Variants of an antibody Fv designed against a Streptosporangiales DUF3515 domain-containing protein

Target sequence: MQVPVPSPDAATQRLCQGLRLPEKVHGQKRRDTSPDSPLTAAWGSPAIALRCGVPRPAVLRPTSELVTINGIDWFGQPADRPVTFTAVGRQAYVEVTVPPKYNPAGDVLIELGPSIKATIPAKPEGQI

Starting Fv: VH: QVQLQESGPGLVKPSETLSLTCTVSGFSISYGLSHWVRQAPGKGLEWLGVISGEGETIYNTPFTSRLTISVDTSKNQFSLKLSSVTAADTAVYYCARGYQSVFSHWGQGTLVTVSS VL: EIVLTQSPDFQSVTPKEKVTITCRASQSTLEPVHWYQQKPDQSPKLLIKHNSELLSGIPSRFSGSGSGTDFTLTINSLEAEDAATYYCQQKYRNIFTFGQGTKLEIK

Co-folded model of the target and the binder:
């Protein structure tokens, strides 16, 4: 599965390398990614894809609509029909792409949230 | 530690504008979201609206025509103006802050009475 | 728009009893519920965030649970100091909503 590898700074890369991701998400088995990287993961076909250490989304604003699932705030893009969800308010941005086959995307995000919460510390209060 | 303190007149005449200021210390209001919440005597909590450090606002639907929230980051303050008040606007007004979906810090509240 | 309905509105309770307060959302979302305690003439105080996360300094007799539309605050072995009004709260689509409150009194 082709999943582009992010290029974070060293501190962010260390946080991301600590992620422990489940072998199944939404009933879908984990599969290999290309390039092979600890910063990426994929499940199923069509693939649910995860990228840890992506840049802050350029369109993210303090008032952007977020969905809070298991204590993780998710920013969905595009706004009208989100397929890409970025965990925000934490010291690393984690991007999850959820193909429409798996809608509602919340069922996927709920399974990935605990790993992110356990590994990627929150930013200081009020920062996203 | 983070502290919030409401200030402003405690008595406002009907049809006039209620005006309050929240002064924040121990935290920069340039980050995160700043909220106003009120509580009529003997009643529950009612969220009024929110402002970002950049001045973006979202108001609760019943208040969109009467409510203005503003921010002054140089003074670390944000303010409430509620126009055309009636007796129904008599309440304790709280300012509050927190991370995204929660209100972890509250001011002590200030009672505003709308009366002739 | 989300409406949060708490039950009961009021309860008179004997110390050391278990108290359960419910909060029902008018529609199912994946958004968490948060719980606040407000004692007479005081500001609200956050007790539990994200359904079940107990804040530092809050006694362990408080707990929260729930998902979907049904959320619960439980007080195991009520203390006299727990006499207060309790509110649930949820954010949905950047609108913040409180339940109507549950007042607990001590017999």

The site on the DUF3515 protein centered on a loop (R61 to L66), the strand after it (V67 to I69) and the C-terminal tail (E125 to I128). In the starting design, the heavy chain met the loop and tail, while the light chain lay along the loop and strand and reached helical K117. Numbering is sequential along each chain and follows no antibody scheme. All structures and outcomes were computed, and none came from experiment.

(1) The bottom line on heavy-chain E56->D was essentially unaffected predicted binding. In CDR-H2, glutamate had formed a salt bridge with target R61, hydrogen-bonded to target T63 and rested against both. The shorter aspartate kept only the salt bridge, suggesting that charge mattered more than reach. The starting Fv remained the working design.

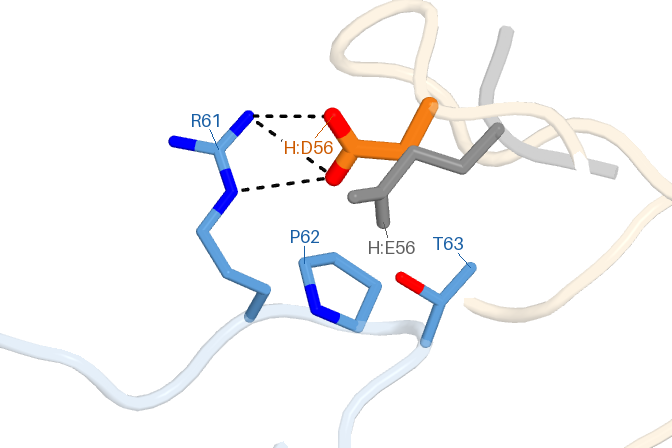
Heavy-chain E56->D beside target R61, P62 and T63, with the old side chain gray, the new one orange and target residues blue. Each close-up shows one of several predicted models, with close polar atoms joined by dashes; the text goes by what most predictions agree on, which may be fewer bonds.

(2) For heavy-chain L33->Y, modelling indicated greatly impaired binding. This CDR-H1 leucine had lain against target P62, whereas the mutant could not be placed reliably. A rigid aromatic ring may have been too large beside the proline. Leucine was retained.

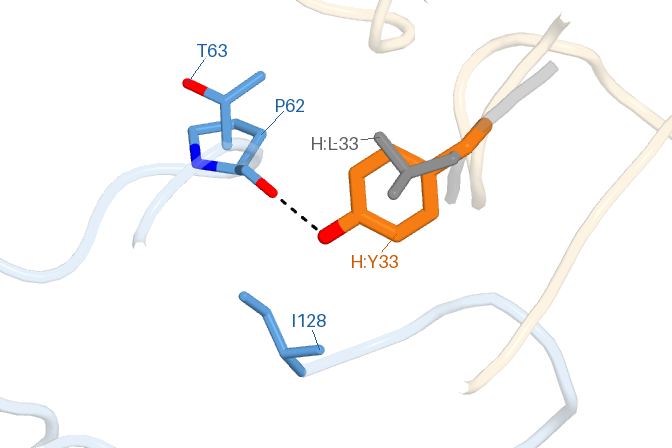
Heavy-chain L33->Y with target P62, T63 and I128.

(3) The heavy-chain L33->W mutant was assessed next, and its predicted binding was far weaker than that of the working design. Replacing the leucine at target P62 with an indole left no dependable model of the complex. As with tyrosine, crowding was a plausible cause, and the change was dropped.

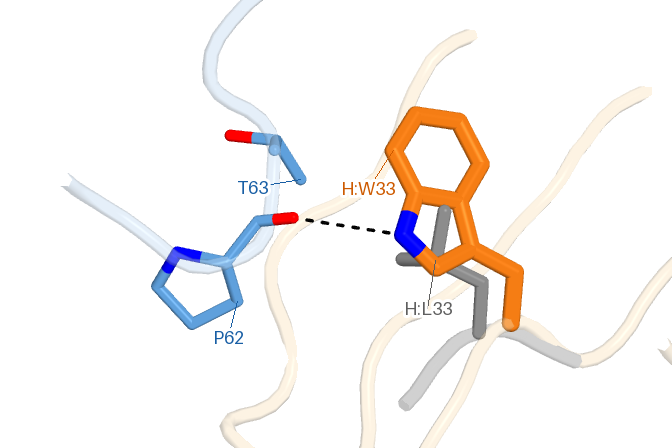
Heavy-chain L33->W with target P62 and T63.

(4) For heavy-chain E54->Y and E56->D with light-chain K91->T and R93->K, the computed verdict was strongly detrimental. Both glutamates had paired with target R61. In CDR-L3, K91 had grazed target L66, and R93 had formed a salt bridge with target E65. The mutant's placement was uncertain, and it was set aside. Since E56->D alone was tolerated, suspicion fell on the other changes, including the lost charge at heavy-chain 54.

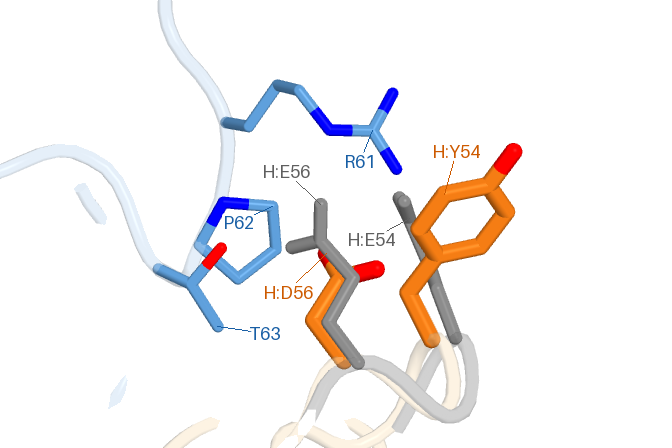
Heavy-chain E54->Y and E56->D laid onto the earlier design's pose, near target R61, P62 and T63.

(5) The net result of heavy-chain E54->W and E56->Y with light-chain E31->Q and P32->N was much poorer predicted binding. In CDR-L1, E31 had skimmed target L66 to T68, and P32 had leaned on target T68. No trustworthy arrangement emerged for the mutant, which was discarded. Removing both acidic partners of target R61 was a likely cost, though it was not tested separately.

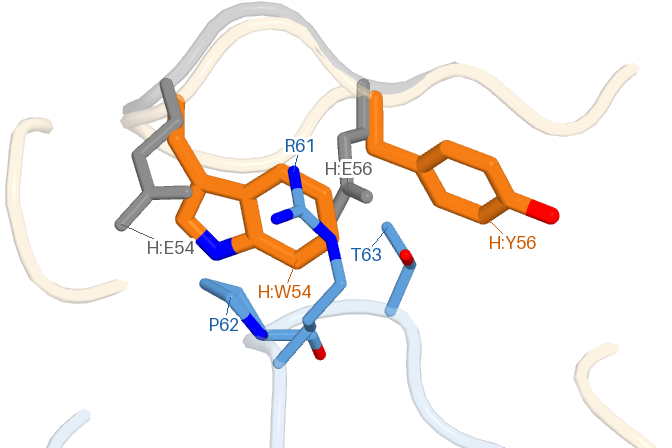
Heavy-chain E54->W and E56->Y laid onto the earlier design's pose, near target R61, P62 and T63.

(6) Modelling of light-chain K91->W showed impaired binding. Lysine had made only glancing contact with target L66, and the tryptophan's contacts could not be established. Sparse contact apparently did not mean that a bulky ring would fit. Lysine stayed.

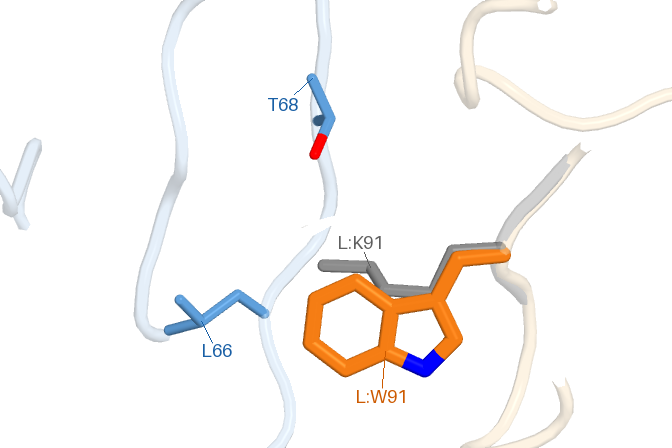
Light-chain K91->W laid onto the earlier design's pose, near target L66 and T68.

(7) A mutant combining heavy-chain Y31->N and E56->Y with light-chain L30->M and N94->H was predicted to bind far more weakly than the working design. The original residues had respectively touched target Q127, paired with target R61, covered target I69 and hydrogen-bonded to the backbone of target T63. With several changes and no reliable structure, the loss could not be assigned, and none was kept.

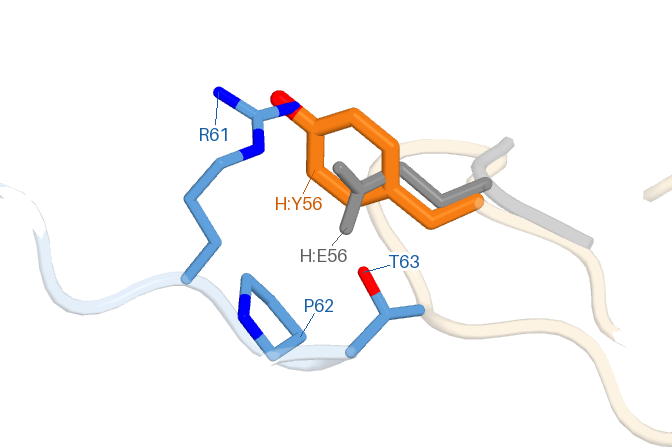
Heavy-chain E56->Y laid onto the earlier design's pose, near target R61, P62 and T63.

(8) Heavy-chain L33->V and light-chain H50->R were evaluated together, and the prediction was highly unfavorable. Leucine had contacted target P62, and the CDR-L2 histidine had sat against target G71. Valine may have been too short, or arginine too long and charged, but the mutant gave no clear binding geometry to judge from. Both changes were dropped.

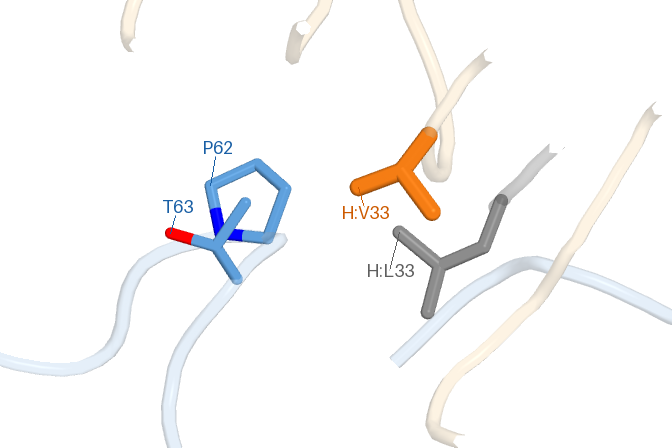
Heavy-chain L33->V with target P62 and T63.

(9) The upshot of heavy-chain L33->E and E54->W was much poorer computed binding. Both original residues had touched target P62, and E54 had also paired with target R61. The new contacts were unresolved, although a charge beside the nonpolar proline and a lost salt bridge could each have hurt. The working design was unchanged.

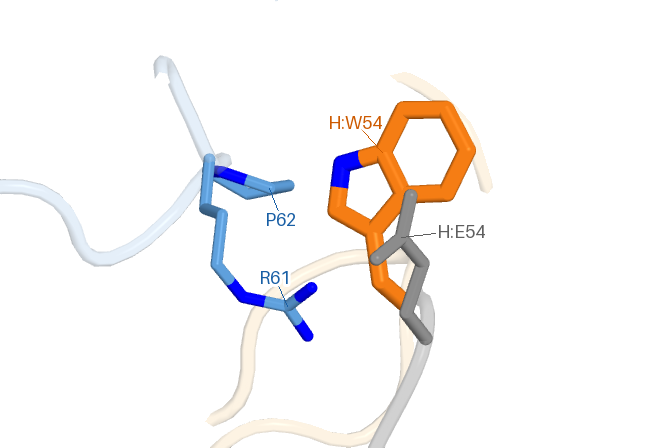
Heavy-chain E54->W laid onto the earlier design's pose, near target R61 and P62.

(10) For heavy-chain Y31->I, the model returned greatly improved binding. Tyrosine in CDR-H1 had rested on target Q127, while isoleucine met both G126 and Q127. Elsewhere, light-chain K91 gained a hydrogen bond to the backbone of target L66, and heavy-chain E54 and E56 lost packing against target P62 and T63, respectively. A compact nonpolar residue may have let the Fv settle differently against the tail. This mutant became the working design.

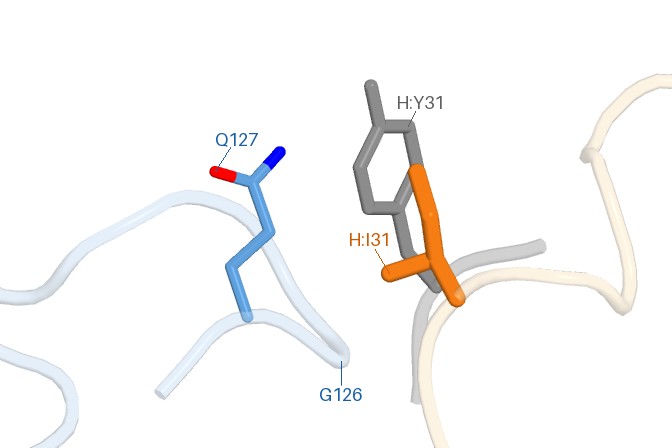
Heavy-chain Y31->I with target G126 and Q127.

(11) With heavy-chain G98->H and light-chain H50->A, expected binding was weaker than that of the working design. The CDR-H3 glycine had brushed target E125 and G126, and light-chain H50 had covered target G71. Neither replacement held a stable contact, and heavy-chain Q100 lost its packing against target L66. Reduced surface contact probably contributed, although the changes were not separated. Neither was retained.

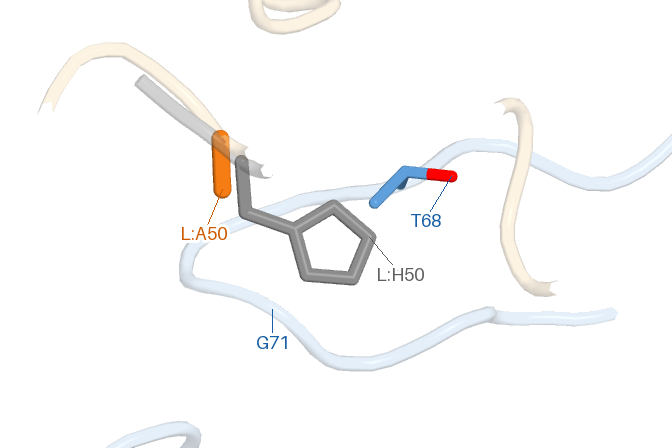
Light-chain H50->A with target T68 and G71.

(12) The computed verdict on heavy-chain I31->Q was detrimental. Glutamine kept contact with target Q127 and added a hydrogen bond to it, but lacked isoleucine's packing against target G126. Light-chain E31 also lost its packing against target V67. The new bond, which must compete with water, seemingly did not repay these losses. Isoleucine stayed.

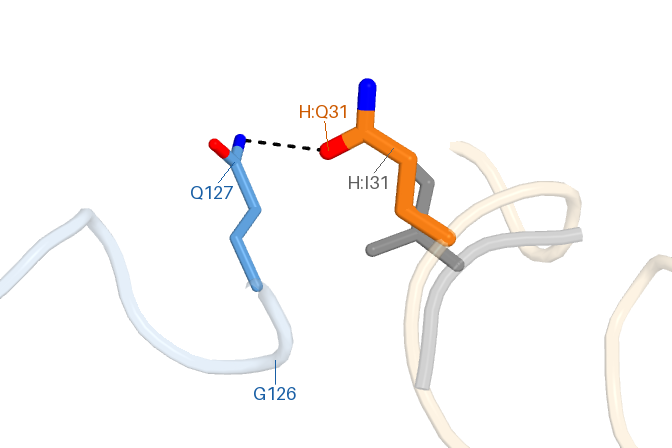
Heavy-chain I31->Q with target G126 and Q127.

(13) The overall result of heavy-chain Y99->H and Q100->V was improved predicted binding. In CDR-H3, tyrosine had leaned on target E125, whereas histidine hydrogen-bonded to target D73 and the backbone of target G126. Valine preserved glutamine's packing against target L66 and D73, while heavy-chain G32 lost its backbone hydrogen bond with target G126. A small polar ring plausibly suited its partners, and valine the nonpolar leucine, but neither could be credited alone. Both entered the working design.

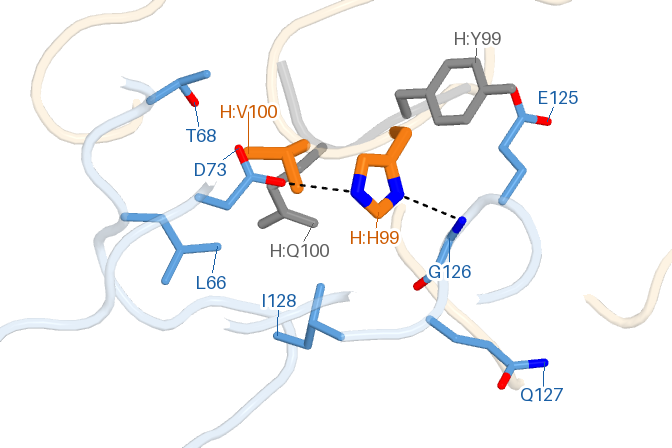
Heavy-chain Y99->H and Q100->V with target L66, T68, D73 and E125 to I128.

(14) For heavy-chain I31->L and S104->V with light-chain L30->F and P32->V, modelling indicated improved binding. Light-chain F30 kept leucine's contacts with target I69 and G106 and extended to P104 and D107. Light-chain P32 had touched only target T68; valine also reached I69 and N70 and formed a backbone-to-backbone hydrogen bond with T68, perhaps using the amide hydrogen that proline lacks. Heavy-chain V104 exchanged serine's hydrogen bond to target E125 for packing. Heavy-chain L31 gave up isoleucine's close fit to the tail and merely grazed target Q127. The contacts pointed toward the light chain, although no change was isolated. All four were carried forward.

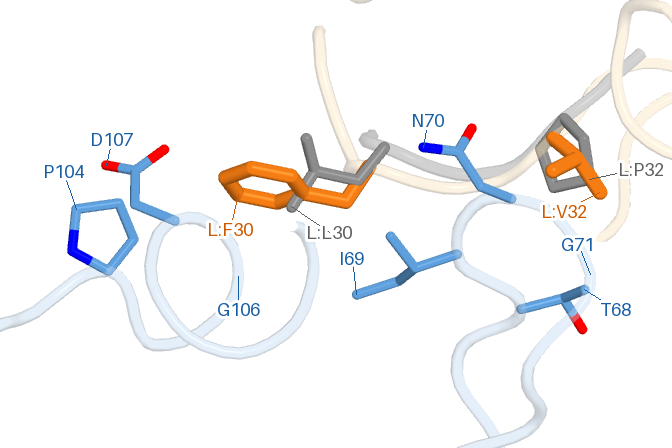
Light-chain L30->F and P32->V with target T68 to G71, P104, G106 and D107.

Mutant 14 was the best design overall, with predicted binding far better than at the start. It carried heavy-chain L31, H99, V100 and V104 and light-chain F30 and V32, and its interface was modelled with confidence.

Final Fv: VH: QVQLQESGPGLVKPSETLSLTCTVSGFSISLGLSHWVRQAPGKGLEWLGVISGEGETIYNTPFTSRLTISVDTSKNQFSLKLSSVTAADTAVYYCARGHVSVFVHWGQGTLVTVSS VL: EIVLTQSPDFQSVTPKEKVTITCRASQSTFEVVHWYQQKPDQSPKLLIKHNSELLSGIPSRFSGSGSGTDFTLTINSLEAEDAATYYCQQKYRNIFTFGQGTKLEIK

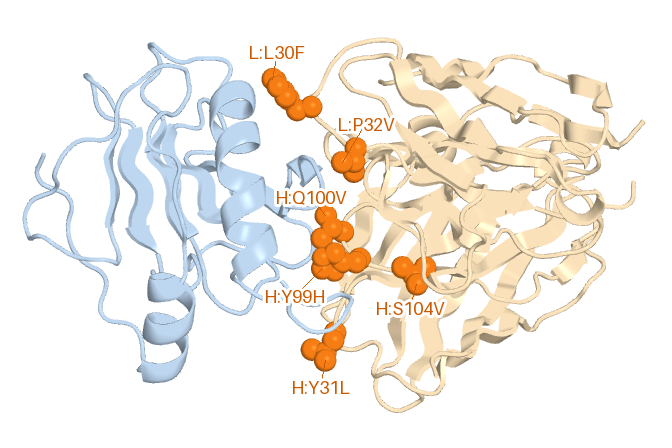
The whole final complex, with the target pale blue, the binder pale orange and side chains that differ from the start as orange spheres.

At the target loop, the predictions favored heavy-chain leucine 33 against P62 and acidic residues at heavy-chain 54 and 56 facing R61. Around target L66, D73 and the tail, they favored a hydrogen-bonding histidine at heavy-chain 99 together with compact nonpolar residues at heavy-chain 31, 100 and 104. Along the target strand, the preferred combination had an aromatic ring at light-chain 30 and a residue capable of backbone pairing at light-chain 32. It also kept light-chain H50 against target G71, light-chain E53 paired with target K117, and light-chain K91 and N94 bonded to the target loop's backbone. The predictions disfavored aromatic residues at heavy-chain 33, tryptophan at light-chain 91, and tyrosine or glutamine relative to isoleucine at heavy-chain 31. Less directly, the combined mutants argued against replacing light-chain H50 or exchanging either acid facing target R61 for an aromatic residue.